# Reading a minibinder interface on a Microbacterium ArsR regulator

The target was an ArsR family transcriptional regulator from Microbacterium, possibly one domain of the full protein.

Target sequence: MSERNGLAIADVQRALGLSSVRVGIIRAAARGPVTAQDLMTELKVSRATLAPHTEALIAAGILVQQKDPTRAGARAGFNRLVWSVNPSVLADHLTVLSQSFSDGE

Starting design: SDKIEKMKKIMKKLAKLIELLREQGGDPYIIRKIEYIFELAEAVFEMLDKQANEDEDDEDRERRERERHERDDN

Predicted structure:
């Protein structure tokens, strides 16, 4: 069992349970902060389809949830949240996954 | 910078693996999963590369402003 950077391979595989939707979420959020509506529009999916993916990615630390910086004060909606990728966390996950391929040679 | 180089190495390794599996008639499902991993490594690389260039541009701008200020004072 390969464990690197404090990440177990099983946890990495769970976070990167790769489907076109989950990959699309990560790629979109890597380009810049996105809302759920942005993702629904780009990926042509419902909010319900996004939810388990965004929850898994937030739990892994790959996706970071913040308040929309353009909405401040009492006029900002409490549910106007943006997501972005933490590139260091994603890089660590990819590094662990890649090393499992090398070990399997 | 260290993570940038790691992502480059991962992308190279995955590209070679994808090509090999296609040539051997590998399972399309497995090949697609590996392609997804390559795409994520590429996304990380682009994020980190963009940040590094922005930091360098800021330093260059500050240096040019300093040099311009010195010229105007002469």
């Amino acid at each position: 069992m390969s464990e690197r950077n404090g990440l177990a391979i099983a946890d990495v595989q769970r976070a990167l349970g790769l489907s076109s939707v989950r990959v699309g979420i990560i790629r979109a959020a890597a380009r810049g902060p996105v809302t759920a509506q942005d993702l629904m529009t780009e990926l042509k999916v419902s909010r319900a389809t996004l939810a388990p993916h965004t929850e898994a990615l937030i739990a892994a630390g790959i996706l970071v949830q913040q308040k929309d910086p353009t909405r401040a004060g009492a006029r900002a909606g409490f549910n106007r949240l943006v997501w972005s990728v933490n590139p260091s966390v994603l890089a660590d996950h990819l590094t662990v996954l890649s090393q499992s391929f090398s070990d399997g040679e | 910078s260290d993570k940038i180089e790691k992502m480059k190495k991962i992308m190279k390794k995955l590209a070679k693996l994808i090509e090999l599996l296609r040539e051997q008639g590998g399972d399309p499902y497995i090949i697609r999963k590996i392609e997804y991993i390559f795409e994520l490594a590429e996304a990380v690389f682009e994020m980190l590369d963009k940040q590094a260039n922005e930091d360098e541009d800021d330093e260059d701008r500050e240096r040019r402003e300093r040099e311009r200020h010195e010229r105007d004072d002469n």

All structures and binding effects described here are model predictions, not experimental findings.

The 74-residue starting design met the target with two helices. From helix 1, binder K3 touched target S88 and A91 and formed a salt bridge with D92, while M7, I10 and L14 lay along the target helix running through A91, L94, T95, S98 and F101. On helix 2, binder K33 hydrogen-bonded to the backbone of target L18, and E39 paired with target R27. Binder Y36, I37, L40, V44, M47 and L48 covered a largely nonpolar strip extending from target L18 to P87.

Each mutant was made from the current lead, initially the starting design, and compared with it. Substitutions always refer to binder residues.

## 1. L40->F and V44->Y

Binder L40 rested against target V23, I26 and L94, and V44 against L90 and A91. With aromatic rings at both positions, the modelled interface deteriorated. The mutant could not be placed reliably on the target. The rings may have been too bulky for this closely fitted strip, though neither was tested alone.

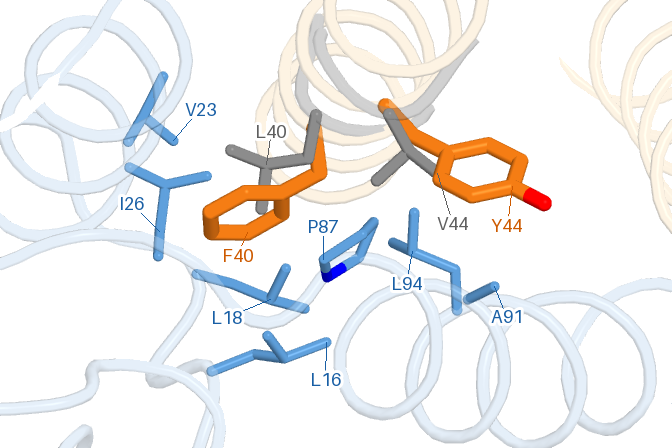
L40->F and V44->Y near target V23, I26, A91 and L94, with old side chains in gray, new ones in orange and target residues in blue. In every panel, a dashed line is a polar contact in that particular model; the text goes by what most predictions agree on, which may be fewer bonds.

## 2. I10->E, E39->D and A43->Q

Binder I10 contacted target L94, T95 and S98, E39 paired with R27, and A43 grazed A30. This mutant was far inferior by the score, and no dependable binding geometry emerged. Putting a carboxylate beside L94 was a plausible cost, but the other substitutions could have contributed.

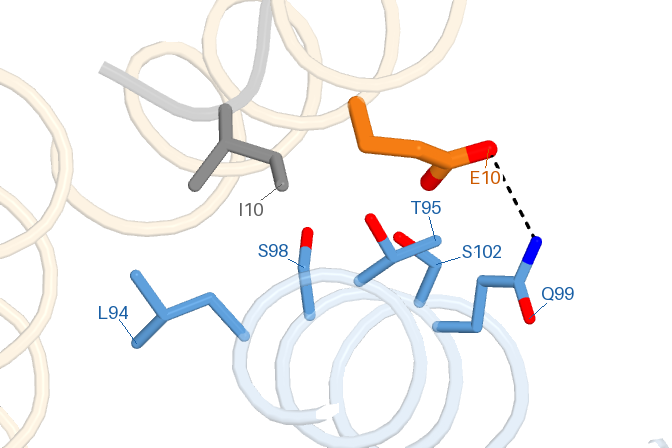
I10->E beside target L94, T95 and S98.

## 3. K13->P and L40->G

Binder K13 only brushed target S98 and S102, whereas L40 sat against V23, I26 and L94. The pair was predicted to bind much more weakly, with an uncertain placement. Proline interrupts helical hydrogen bonding, and glycine both loosens a helix and removes the leucine's packing surface, so either could have been responsible.

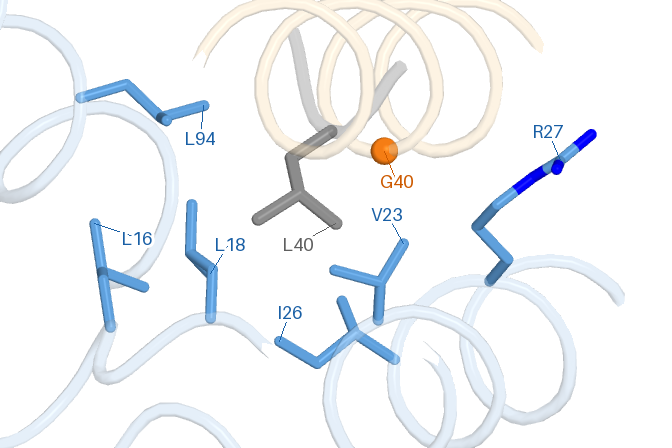
L40->G, superimposed on the earlier design's pose, near target V23, I26 and L94.

## 4. Y36->R and M47->Q

Binder Y36 lay across target L18, S19, S20 and V23, while M47 met A30, V85 and P87. The modelled interface deteriorated sharply, and the model settled on no convincing arrangement. Both substitutions made packing residues more polar, which probably weakened the strip at each end.

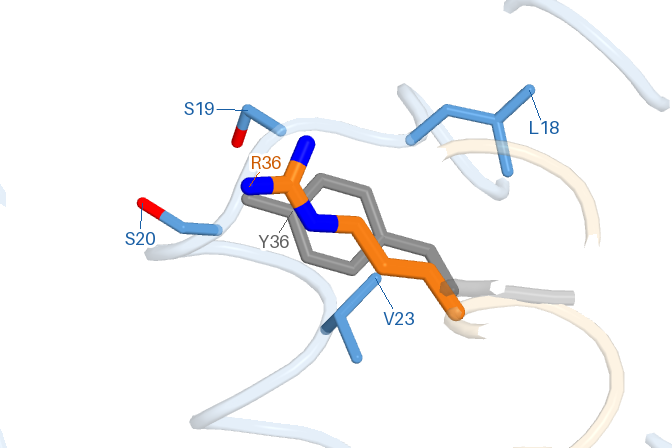
Y36->R beside target L18, S19, S20 and V23.

## 5. Y36->R

Here the tyrosine covering target L18, S19, S20 and V23 was replaced on its own. The result was inferior by the score. R36 still touched L18, S20 and V23 and hydrogen-bonded to the L18 backbone, but binder K33 lost its own bond to that backbone. Arginine seemed to trade one hydrogen bond for another while giving up the ring's broad surface. The heavier loss in mutant 4 suggested that M47->Q had added its own penalty.

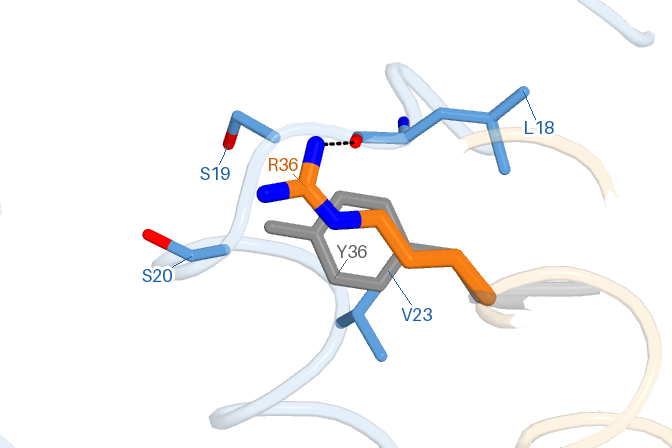
The single substitution Y36->R with target L18, S19, S20 and V23.

## 6. K13->L and M47->E

Binder K13 lay at the fringe, near target S98 and S102, and M47 was seated on A30, V85 and P87. Much weaker binding was predicted, and the mutant's position was unresolved. A charge on that nonpolar patch was the likelier cause, consistent with mutant 4, although M47 was never changed alone.

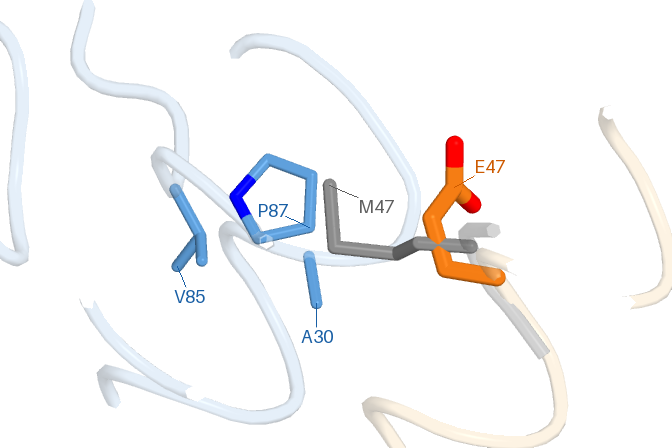
M47->E near target A30, V85 and P87.

## 7. M7->R

Binder M7 leaned on target A91 and L94. Arginine there was far inferior by the score, leaving no trustworthy model of the complex. Although long and flexible like methionine, arginine ends in a charged group that these nonpolar neighbours probably could not accommodate.

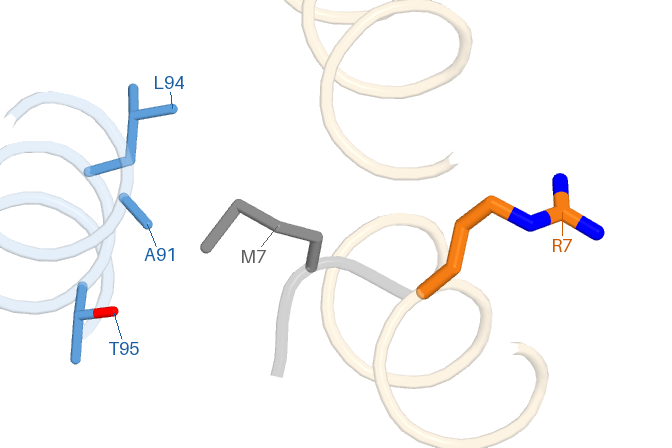
M7->R, overlaid on the earlier design's pose, with target A91, L94 and T95.

## 8. A41->I and A43->M

The two binder alanines made only glancing contact, A41 with target L94 and A43 with A30. Enlarging both made the modelled interface deteriorate.

I41 did pack against L94, and M43 reached I26, R27 and A30. On helix 1, binder K3 gained a hydrogen bond to S88 and K6 met T95, but K3 lost its packing on S88 and A91, and M7 lost L94. The added bulk may have disturbed the seating of helix 1, offsetting the new contacts.

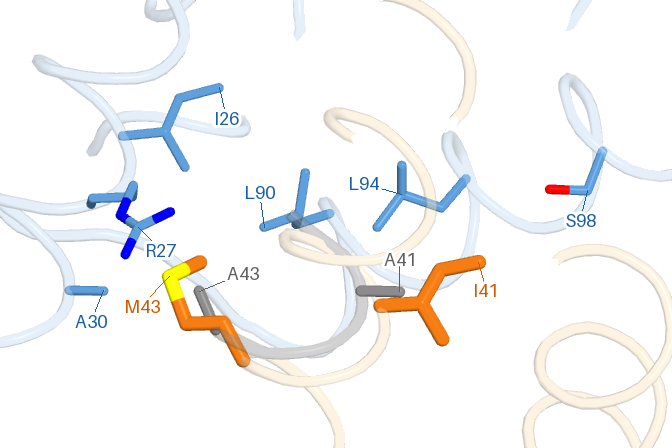
A41->I and A43->M among target I26, R27, A30 and L94.

## 9. M7->E

The methionine beside target A91 and L94 was now exchanged for an acid. This mutant was predicted to bind far more weakly and could not be positioned with confidence. Since both charges had fared badly at position 7, the site appeared to need nonpolar character.

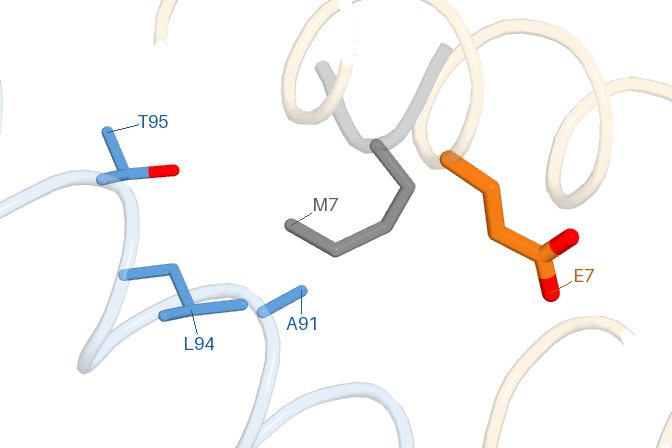
M7->E next to target A91, L94 and T95.

## 10. K33->Y

Binder K33 donated a hydrogen bond to the backbone of target L18. With tyrosine in its place, the modelled interface improved, and this mutant became the current lead. Y33 gave up that bond but packed against L18 and F101, while binder Y36 gained a hydrogen bond to the S20 backbone. Covering the nonpolar side chains apparently repaid the lost interaction.

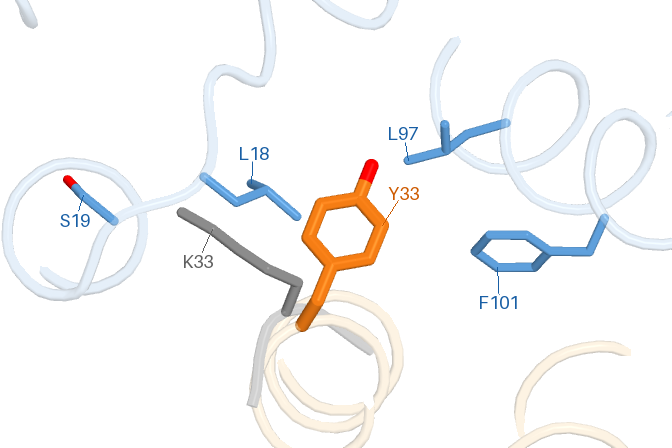
K33->Y with target L18, S19, L97 and F101.

## 11. A41->G

Binder A41 just reached target L94. Removing its methyl group gave a design inferior by the score. G41 remained in marginal contact with L94, and binder I34 gained contact with F101, so the contacts did not explain the loss. Glycine's poor helix propensity was one possible reason.

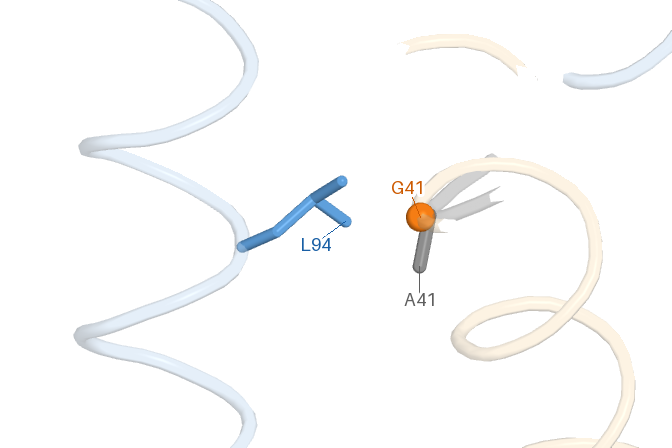
A41->G beside target L94.

## 12. E39->L and V44->A

In the current lead, binder E39 formed its salt bridge with target R27, and V44 touched P87, L90 and A91. The double mutant was predicted to bind more tightly and took over as the current lead.

L39 packed against R27, whose side chain has a nonpolar stem, and A44 retained only L90. Binder I10 gained contact with L94, while Y33 lost F101 and Y36 lost its bond to S20. A smaller residue at 44 may have let the helices settle differently, but the two effects could not be separated. The salt bridge was dispensable in this combination.

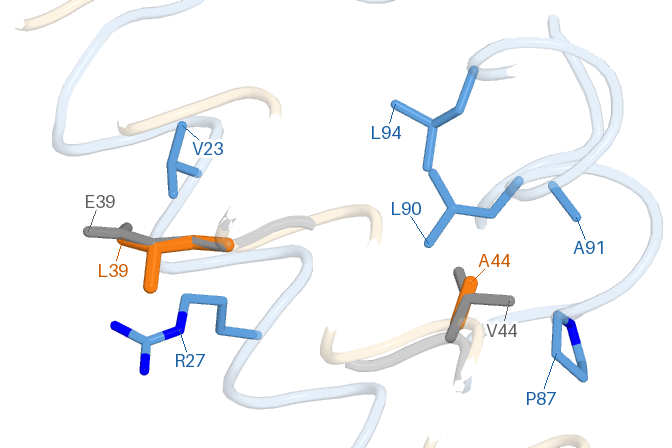
E39->L and V44->A near target R27, P87, L90 and A91.

## 13. I37->Y and Q51->V

Binder I37 sat against target L97 and F101, and Q51 skimmed P87. The modelled interface deteriorated markedly. Y37 touched L18 and L97 but no longer F101, V51 made no lasting contact, and binder A44 picked up A91. The tyrosine's hydroxyl may have suited this nonpolar site poorly, though valine's modest helix propensity could also have mattered.

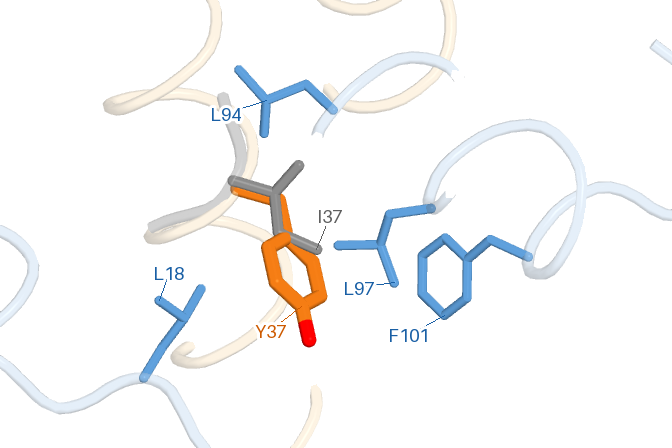
I37->Y among target L18, L94, L97 and F101.

## 14. Y33->R, I37->F and A41->T

Binder Y33 rested on target L18, I37 on L97 and F101, and A41 lightly on L94. Together the substitutions were superior by the score, and all were carried into the current lead.

F37 spread across L94, L97, S98 and F101. R33 both packed on L18 and hydrogen-bonded to its backbone, while T41 stayed at the edge of L94. Binder K3 lost its packing on S88, I10 on L94, and L40 on L18. Set beside mutant 13, this suggested that position 37 could take a ring without a hydroxyl, but no single substitution could be credited.

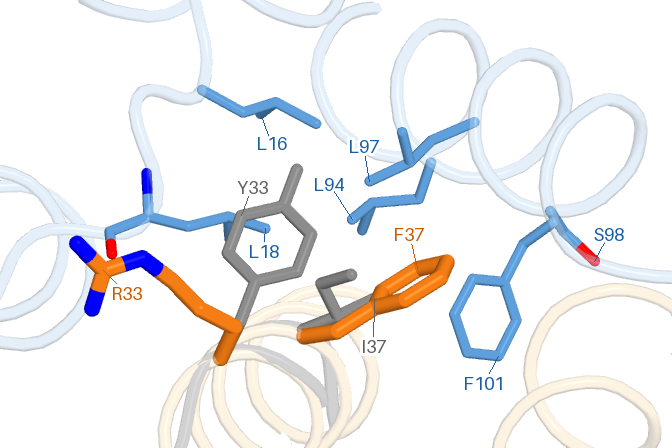
I37->F and Y33->R with target L18, L94, L97, S98 and F101.

## 15. Q51->E and D60->K

Neither binder Q51 nor D60 had persistent contact with the target. Predicted binding was essentially unchanged, so the current lead stayed. E51 only grazed target P87 and K60 remained unengaged, suggesting that these charges lay too far out to matter.

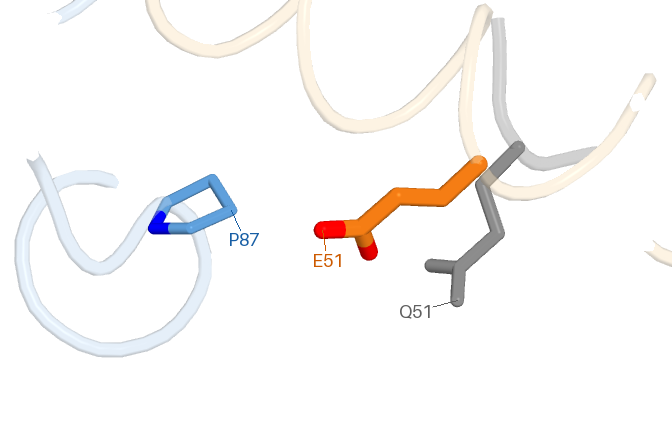
Q51->E near target P87.

## 16. R33->Y and E46->Y

Binder R33 held target L18 through packing and a backbone hydrogen bond, while E46 had no regular partner on the target. Weaker binding was predicted for this pair. Y33 contacted L18 and F101 without the hydrogen bond, and Y46 found no stable contact. The lost bond may have mattered, but so may replacing a helix-friendly glutamate with an unused ring.

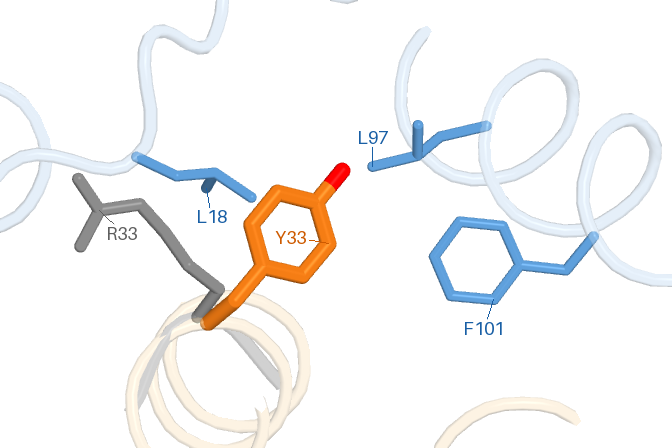
R33->Y beside target L18, L97 and F101.

## 17. K6->R, L17->R and Q51->E

Binder K6 sat near the like-charged target R4, L17 packed on F101, and Q51 was unengaged. The mutant was about level by the score and was not kept. R6 lay against T95, while R17 and E51 made only faint contact with F101 and P87, respectively. These peripheral positions seemed tolerant, although small gains and losses could have cancelled.

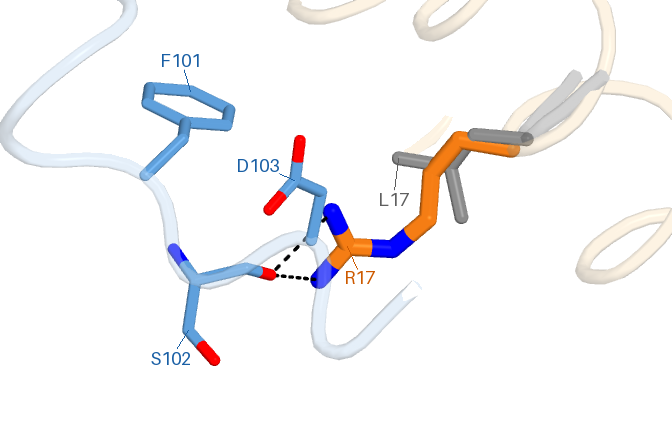
L17->R near target F101, S102 and D103.

## 18. K3->Q, L17->R and R33->Y

Binder K3 hydrogen-bonded to target S88, touched A91 and formed a salt bridge with D92. L17 lay on F101, and R33 engaged L18 and its backbone. The modelled interface held roughly steady, and the current lead was retained.

Q3 hydrogen-bonded to S88 and D92 and packed on S88 and A91. R17 touched F101 and formed a salt bridge with E105, while Y33 covered L18 and F101. The new polar contacts may have balanced those lost. Because Y33 was tolerated here, the decline in mutant 16 could not simply be assigned to it.

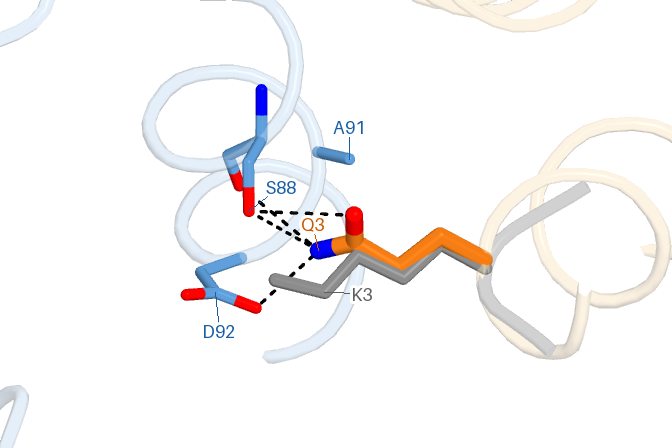
K3->Q with target S88, A91 and D92.

## The final design

Mutant 14 was the best design overall. It differed from the start by K33->R, I37->F, E39->L, A41->T and V44->A, was far superior to it by the score, and had a confidently predicted interface.

Final sequence: SDKIEKMKKIMKKLAKLIELLREQGGDPYIIRRIEYFFLLTEAAFEMLDKQANEDEDDEDRERRERERHERDDN

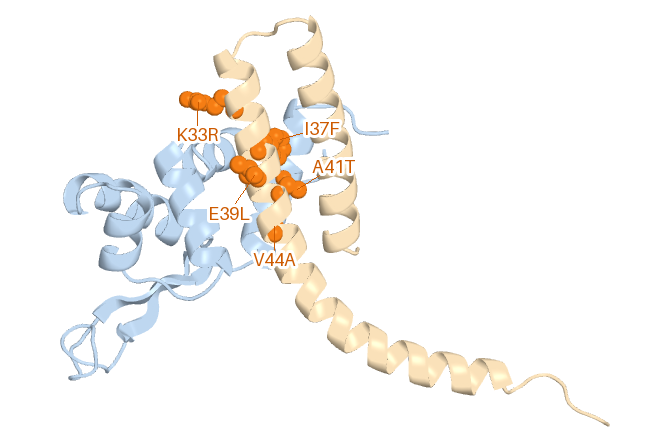
The final complex, with the target in pale blue, the binder in pale orange and side chains that differ from the start as orange spheres.

## What this target wants from a binder

The predictions favored a well-fitted nonpolar core. Binder M7 against target A91 and L94, and Y36 across L18, S19, S20 and V23, had direct support from single substitutions. Combined substitutions also supported keeping I10 near S98, L40 on V23, I26 and L94, and M47 on A30, V85 and P87. The best combination placed phenylalanine at 37 against L94, L97, S98 and F101, leucine at 39 along R27, and small residues at 41 and 44.

The edges allowed more choice. At binder position 33, the predictions favored a side chain able to pack on target L18, either arginine or tyrosine. Position 3 accepted lysine or glutamine to engage S88 and D92, while the charged replacements tried at 6, 17, 51 and 60 made little net difference.

The predictions argued against charge at binder position 7, arginine at 36 and glycine at 41. With less certainty, they also disfavored polar replacements at 10 and 47, tyrosine at 37, proline or glycine within the helices, and paired increases in bulk at 40 and 44 or at 41 and 43.